The target is a DUF3263 domain-containing protein from Gordonia.

Target sequence: MAERVDWSRERGAMLAFAMHWAPYGGGDPEDIWITFGISARTYFLRLQALLNQALPAGVDDDTWRRLQQLCADRLTTDPEVA

Its site spans several helices and a short loop, G37 to S39. Just before the loop lie the acidic E30 and D31 and the hydrophobic W33, I34 and F36; just after it come T42 and R46.

The binder is an antibody Fv, starting from: VH: QVQLQESGPGLVKPSETLSLTCTVSGGSISSSSSSWGWIRQPPGKGLEWIGSIDDEGNARYNPSLKSRVTISVDTSKNQFSLKMNSMTAADTAVYYCARQGVDLLYSSRDFSGFILGYWGQGTLVTVSS VL: QSALTQPPSVSGAPGQRVAISCTGSSANIGAGNYVHWYQQLPRTAPKLLIYGNSNRPSGVPDRFSGSQSGTSASLVITGLQPEDEADYFCQSYDRSLRKPVFGTGTKVTVL

The two are predicted to dock like this:
Amino acid sequence: MAERVDWSRERGAMLAFAMHWAPYGGGDPEDIWITFGISARTYFLRLQALLNQALPAGVDDDTWRRLQQLCADRLTTDPEVA
Amino acid sequence: QVQLQESGPGLVKPSETLSLTCTVSGGSISSSSSSWGWIRQPPGKGLEWIGSIDDEGNARYNPSLKSRVTISVDTSKNQFSLKMNSMTAADTAVYYCARQGVDLLYSSRDFSGFILGYWGQGTLVTVSS
Amino acid sequence: QSALTQPPSVSGAPGQRVAISCTGSSANIGAGNYVHWYQQLPRTAPKLLIYGNSNRPSGVPDRFSGSQSGTSASLVITGLQPEDEADYFCQSYDRSLRKPVFGTGTKVTVL
């Protein structure tokens, strides 16, 4: 059973960005850079760490799993991220 | 209170390579959610972004300078560096290092990767024979 | 041609209001990218003055305000003080140039 965790404002912004772009491949490097000022690789590494924590309130299991899979795919197969 | 300090030579001969280092104190490069950037300003003129690097070593460059610029980070020394090849008189400028991007300092909902909240004092680099 | 254009100078007497325009395009401000403003006192490094179009960092007086509309932004200084005499630069991201860009700069003179 997933633990519930209070999100910081910064983690909340990263999750919101991830959920917004999930239907479109998870975010391209330029949009990540405009929003967070970091590389796509750094962003997805930090997102992966966030997604390995307990499921936050208000996010269903299917969405969380899709984000986890998308993040893993970007880190392993995307030459702009890997 | 993050502080940044540029160091390196103030005089570079034409065609040679500029090498600058920025030392970060009052905070850690490896624990920051920010990137670390280089900006220059020719005397009496405007500001130009050169590039930036994150703590993982991933750099981004101004496309007009990319062919001759390298930015690197050494987290164990809490430093990041600029190398710029093939210097000319047009490269004479004050060079600044800065902390770039999202930062807990401002506690804002309006995230932007290009907020430059902390600047070094700048170092003048003159390119002259 | 600069991606963000500012008037070269503006002036006002102490206590007056001055405004500095930052004219961009659909590639930068018009694409929804935030505008940040920097104050550069003589012979000093720039200092963040306004971020995210209109937010003031701690320590910046409320006589400084920023706004954005369409492809342009504006910095307004009310109650102009002698210490406001400085250069002011806007900044945004440009999607065509694929980099952050700074405005051409405005010198504020206090008469």

All structures and binding outcomes here are computed, and none has been measured. Numbering is sequential along each chain rather than by an antibody scheme. Antibody residues are marked heavy-chain or light-chain, and unmarked residues belong to the target. Each trial modifies the template, the best design so far, and is compared with it.

## Trial 1

Heavy-chain V102L with light-chain Y93E lowers predicted affinity. In the template, the valine rests against F36, while the tyrosine hydrogen-bonds to E30 and covers W33 and I34. The variant cannot be placed reliably. Glutamate may repel E30, but either replacement could be responsible.

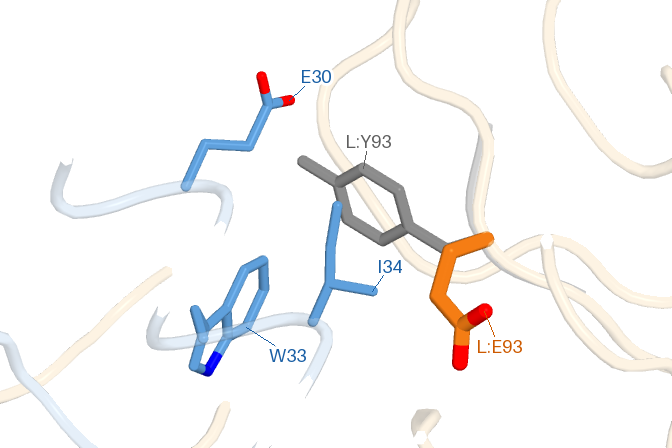
Light-chain Y93E on the template's pose near E30, W33 and I34, with the old side chain gray, the new one orange and target residues blue. Each close-up shows one of several predicted models, with close polar atoms joined by dashes; the text follows the consensus of the predictions, so the two can differ.

## Trial 2

With heavy-chain G113M and light-chain R98Y, predicted affinity is much lower. The glycine, in CDR-H3, makes a backbone hydrogen bond with I34, and the arginine only grazes E30 and W33. No dependable pose emerges, perhaps because that close backbone approach leaves little room for methionine.

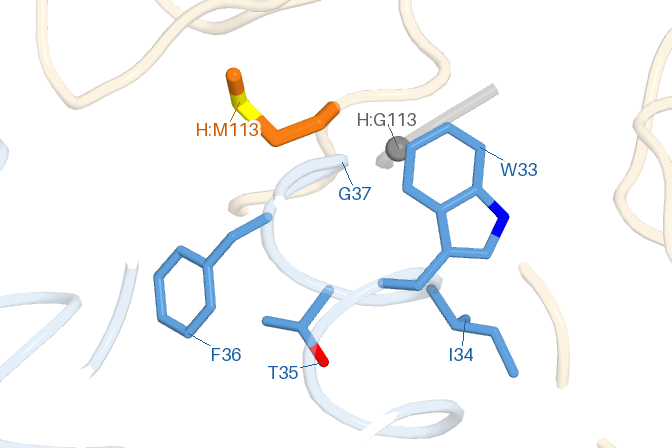
Heavy-chain G113M beside target residues W33 to G37.

## Trial 3

Heavy-chain G101V gives higher predicted affinity and enters the template. Neither residue touches the target steadily, but the pose shifts: heavy-chain Q100 gains a hydrogen bond to the I34 backbone, and heavy-chain F111 trades A13 for F17. Valine may act indirectly, by restricting the shape of CDR-H3.

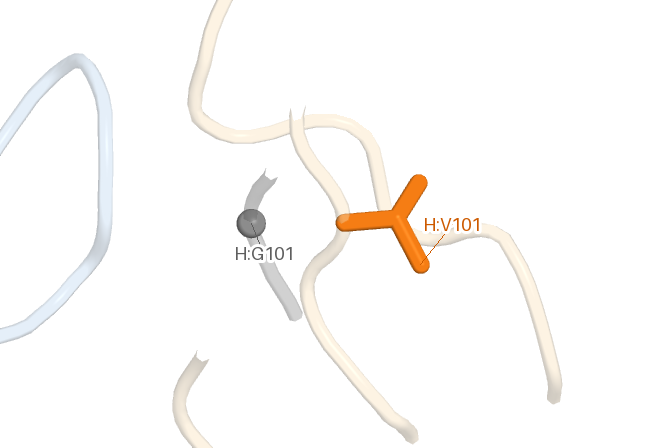
Heavy-chain G101V on the new pose, with no target residue near enough to draw.

## Trial 4

Light-chain Y93D alone makes predicted affinity much lower, and no pose is convincing. The replacement removes the ring that lies against E30, W33 and I34, along with the hydroxyl that bonds to E30. A short acid probably suits neither the hydrophobic surface nor its acidic neighbor.

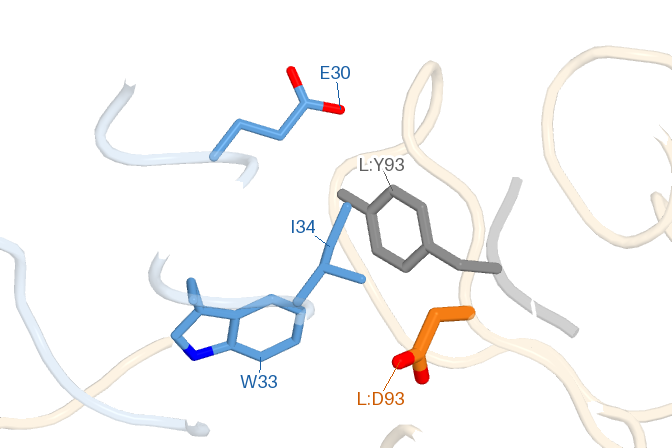
Light-chain Y93D with the target's E30, W33 and I34.

## Trial 5

Predicted affinity is lower with heavy-chain F114L. Phenylalanine lies against W33 and shares a backbone hydrogen bond with I34. Leucine touches both residues but lacks that bond, and heavy-chain Q100 also loses its bond to I34. The aromatic ring may seat CDR-H3 better.

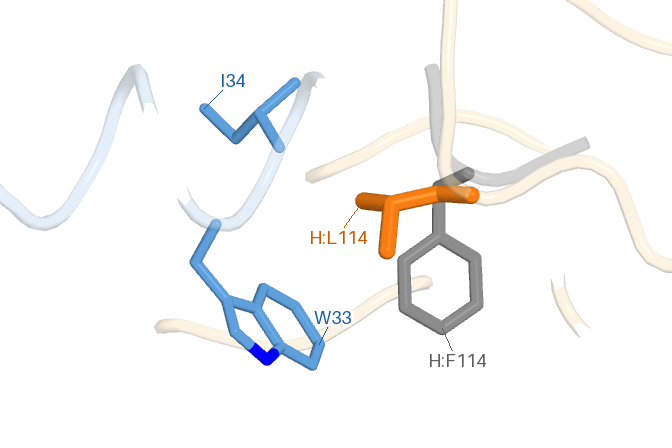
Heavy-chain F114L next to the target's W33 and I34.

## Trial 6

Together, heavy-chain S33I and S35G yield higher predicted affinity, and both are kept. In CDR-H1, isoleucine exchanges serine's hydrogen bond to E10 for packing against W7, E10, M14 and R46. Glycine forms a backbone hydrogen bond with F36, where its predecessor leaned on G37. Broader packing and a closer backbone could both contribute.

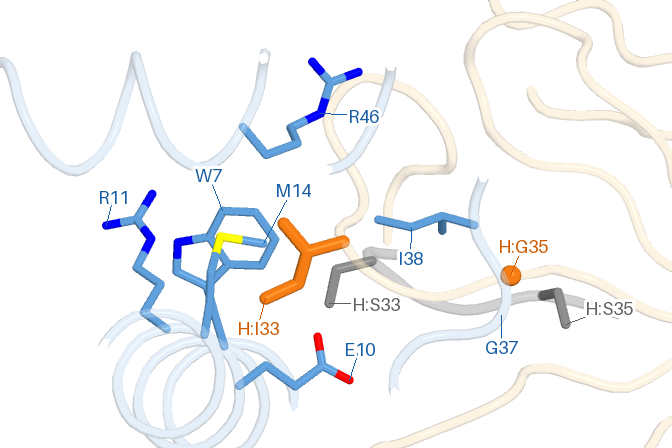
Heavy-chain S33I and S35G among target residues including W7, E10, M14, G37 and R46.

## Trial 7

Heavy-chain S52D, R60F and D103Y leave predicted affinity much lower. The template's serine and arginine both touch W33, the arginine pairs with E30, and the aspartate pairs with R9. The variant has no trustworthy pose, but removing two salt bridges while putting an acid beside tryptophan is plausibly costly.

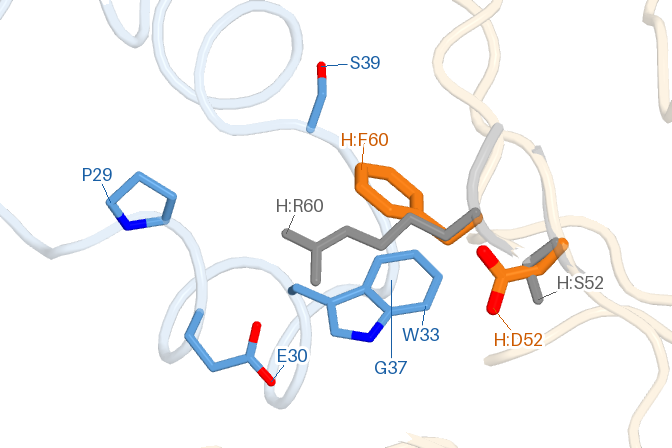
Heavy-chain R60F and S52D on the template's pose, near the target's P29, E30, W33, G37 and S39.

## Trial 8

Much lower predicted affinity follows heavy-chain G35P and V102D. The glycine bonds to the F36 backbone, and the valine nestles among E10, A13, T35 and F36. Proline constrains the backbone and lacks an amide hydrogen, while aspartate brings charge to a largely nonpolar spot. Either might explain why no clear pose forms.

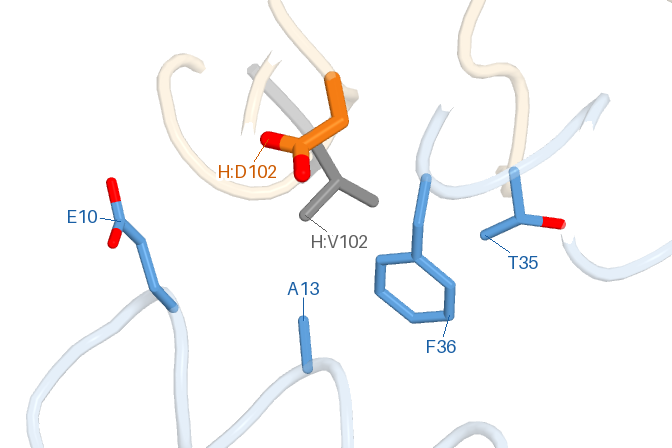
Heavy-chain V102D with the target's E10, A13, T35 and F36.

## Trial 9

With heavy-chain D54Q, D103Y and F111M, predicted affinity is about the same. The pose shifts, and glutamine bonds to R46 in place of aspartate's bonds to S39 and T42. Tyrosine gives up the R9 salt bridge. Methionine keeps F17 and H20 but exchanges A16 and T35 for W21. Gains may offset losses, and the template stays unchanged.

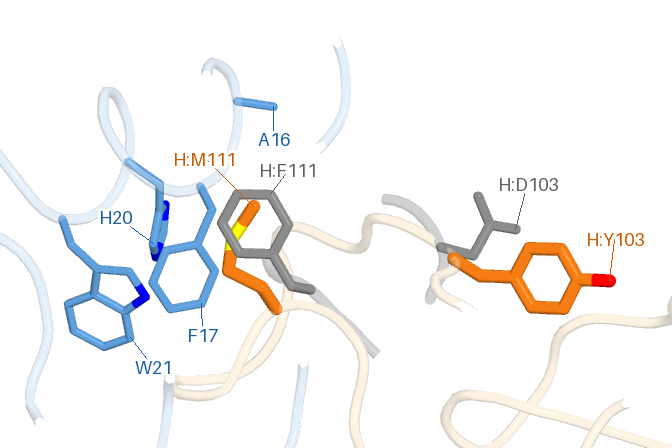
Heavy-chain F111M and D103Y on the new pose, with the target's A16, F17, H20 and W21.

## Trial 10

Predicted affinity is higher with heavy-chain Q100H, D103E and D110P, so all three join the template. Histidine fits against W33, F36 and G37, where glutamine made only glancing contact. Glutamate preserves the R9 salt bridge, and proline reaches H20 from a position that had no steady partner. The added packing probably helps, though no single replacement can take the credit.

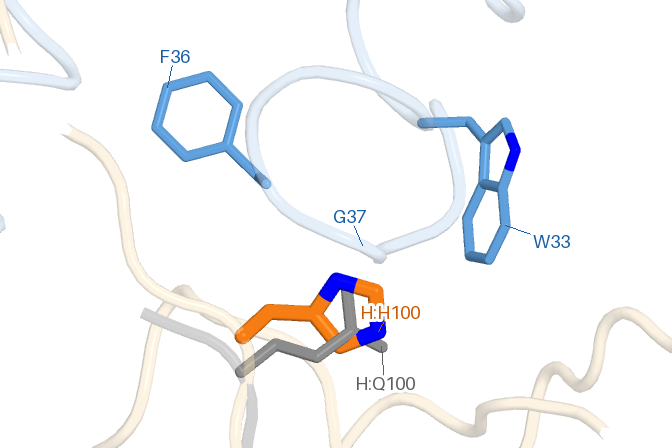
Heavy-chain Q100H beside the target's W33, F36 and G37.

## Trial 11

Heavy-chain G113W gives much lower predicted affinity. Glycine and tryptophan both merely brush I34 and T35, so the contacts do not explain the drop. The loop may need glycine's small size or backbone freedom.

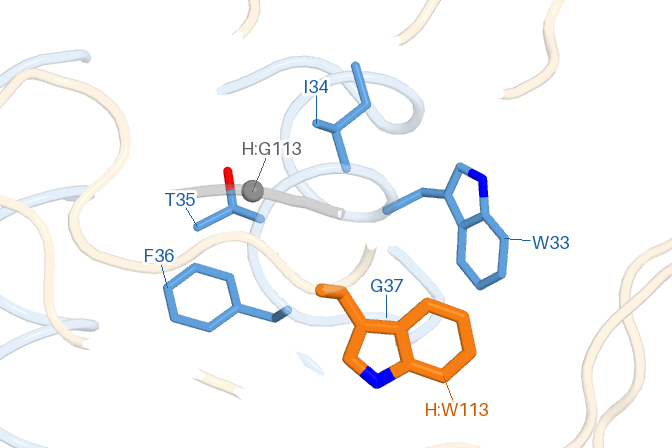
Heavy-chain G113W on the new pose, alongside target residues W33 to G37.

## Trial 12

Heavy-chain I33S and H100Q restore two starting residues, and predicted affinity is much lower. Serine hydrogen-bonds to E10 and R46 but loses isoleucine's packing on those residues, R11 and M14. Glutamine bonds to the I34 backbone instead of covering W33, F36 and G37. Heavy-chain D54 also loses bonds to S39 and T42. The new polar contacts appear to be poor compensation.

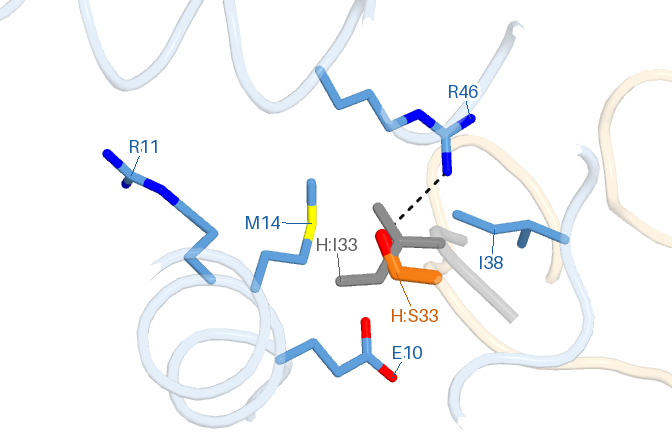
Heavy-chain I33S amid the target's E10, R11, M14, I38 and R46.

## Trial 13

Combining heavy-chain D54W with light-chain Y93R makes predicted affinity much lower. The antibody adopts a different pose, with tryptophan against W33, I34, F36 and G37, away from aspartate's partners I38, S39 and T42. Arginine pairs with D31 but lacks tyrosine's hydrogen bonds to E30 and W33. These new contacts seem not to repay the loss of the earlier arrangement.

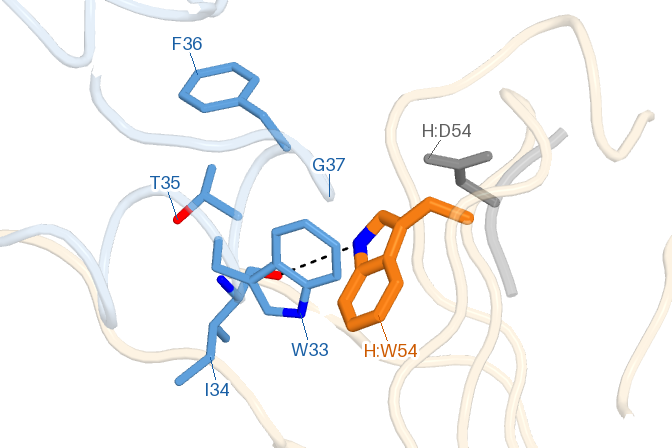
Heavy-chain D54W on the new pose, with target residues W33 to G37.

## Trial 14

Heavy-chain R60M, in CDR-H2, lowers predicted affinity. Methionine keeps the contact with W33 but cannot form arginine's salt bridge to E30. Light-chain R95 meanwhile takes over from light-chain R98 in pairing with E30. This lone replacement suggests that the arginine's charge matters beyond its packing.

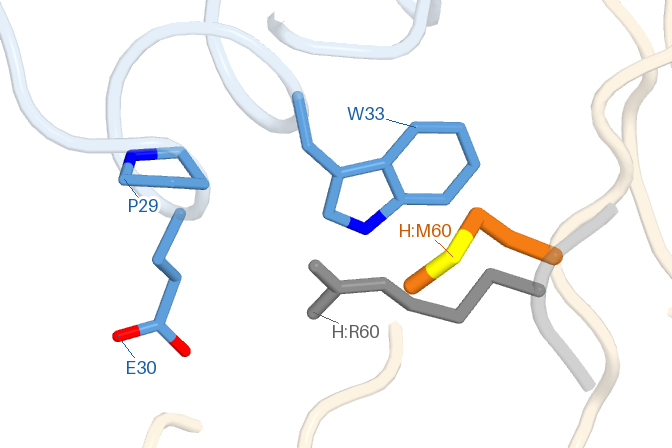
Heavy-chain R60M near the target's P29, E30 and W33.

## Trial 15

Predicted affinity is much lower with heavy-chain S32H and I33K. Histidine, like the serine before it, hardly engages the target. Lysine touches W7, E10 and R46 but loses isoleucine's contacts with R11 and M14. Its positive charge also sits close to R46, making repulsion a likely contributor.

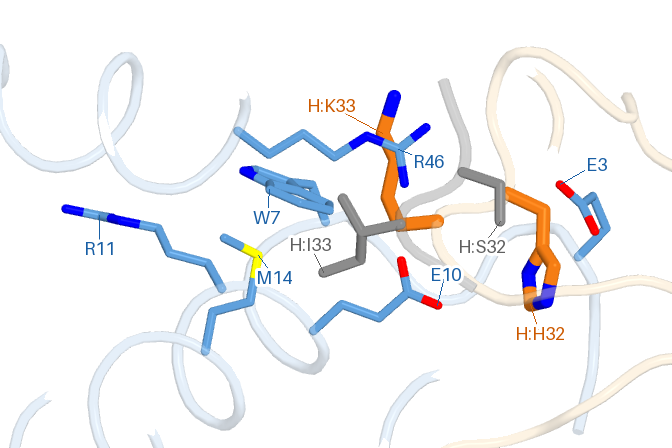
Heavy-chain I33K and S32H with the target's E3, W7, E10, R11, M14 and R46.

## Trial 16

Heavy-chain F114L paired with light-chain Y93M gives lower predicted affinity. Leucine again loses the backbone bond to I34. Methionine retains tyrosine's packing against I34 without its hydrogen bonds to E30 and W33. Since the leucine was unfavorable alone in an earlier template, methionine's share is uncertain.

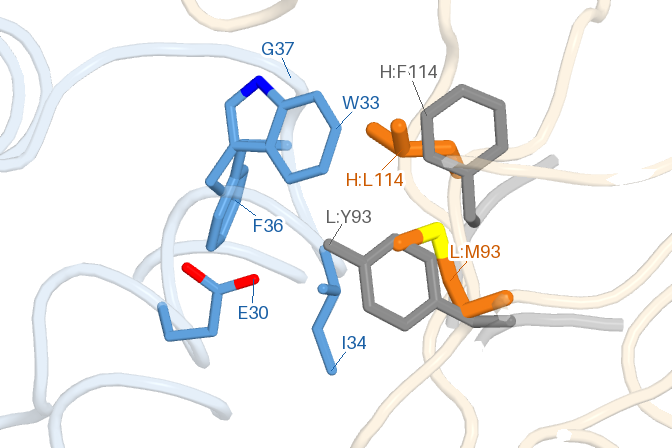
Heavy-chain F114L and light-chain Y93M around the target's E30, W33, I34, F36 and G37.

## Trial 17

With heavy-chain V102I and G113Y plus light-chain R98H, predicted affinity is much lower. Isoleucine bonds to R9 through its backbone and loses valine's packing against A13, T35 and F36. Tyrosine gains contacts with W33, I34, F36 and G37. However, E30 loses two salt bridges, as histidine offers only a hydrogen bond and heavy-chain R60 no longer pairs with it. The added bulk may rearrange CDR-H3.

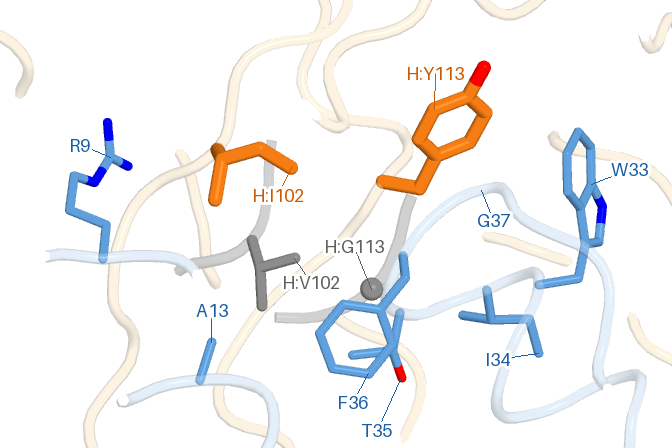
Heavy-chain V102I and G113Y with the target's R9, A13 and W33 to G37.

## Trial 18

Heavy-chain G35R and F114D with light-chain R98S result in much lower predicted affinity. The replaced residues supply backbone bonds to F36 and I34, a ring against W33 and a salt bridge to E30. With no reliable pose for the variant, crowding, lost packing and lost charge pairing all remain possible causes.

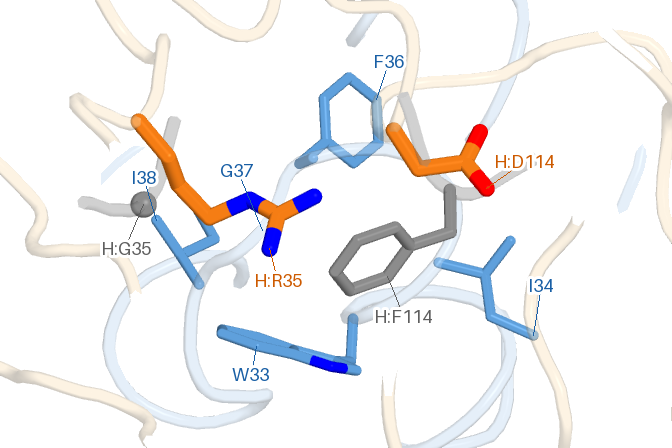
Heavy-chain G35R and F114D near the target's W33, I34, F36, G37 and I38.

## The resulting design

The best design is the template from trial 10, carrying heavy-chain S33I, S35G, Q100H, G101V, D103E and D110P. Its predicted affinity is much higher than the starting antibody's, and its interface is modelled with confidence.

Final sequence: VH: QVQLQESGPGLVKPSETLSLTCTVSGGSISSSISGWGWIRQPPGKGLEWIGSIDDEGNARYNPSLKSRVTISVDTSKNQFSLKMNSMTAADTAVYYCARHVVELLYSSRPFSGFILGYWGQGTLVTVSS VL: QSALTQPPSVSGAPGQRVAISCTGSSANIGAGNYVHWYQQLPRTAPKLLIYGNSNRPSGVPDRFSGSQSGTSASLVITGLQPEDEADYFCQSYDRSLRKPVFGTGTKVTVL

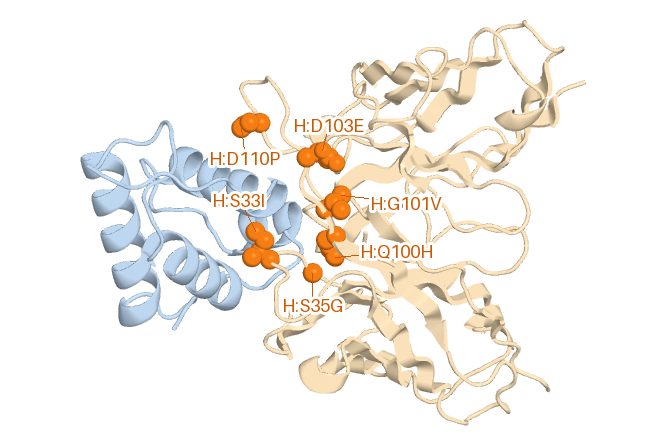
The whole final complex, with the target pale blue, the antibody pale orange and side chains that differ from the start as orange spheres.

## What the predictions favor

The predictions favor rings around the target's W33 to G37 stretch: heavy-chain H100 and F114 and light-chain Y93. They also favor hydrophobic packing from heavy-chain I33 near M14 and heavy-chain V102 near F36, with heavy-chain V101 apparently helping indirectly. Glycine is preferred at heavy-chain 113 and probably at heavy-chain 35, which meets the target backbone to backbone. Several of these preferences rest on combined replacements.

Around this core, the favored design matches charges. Heavy-chain R60 and light-chain R95 and R98 face E30 and D31, while heavy-chain D55, E56 and E103 face R46 and R9. Heavy-chain D54 bonds to S39 and T42, although one combination replaced it and gave up the R9 salt bridge with little predicted change.

The predictions argue against bulk at those two glycines, acids against the hydrophobic patch, a positive charge beside R46, and giving up the ring of heavy-chain F114 or the charge of heavy-chain R60.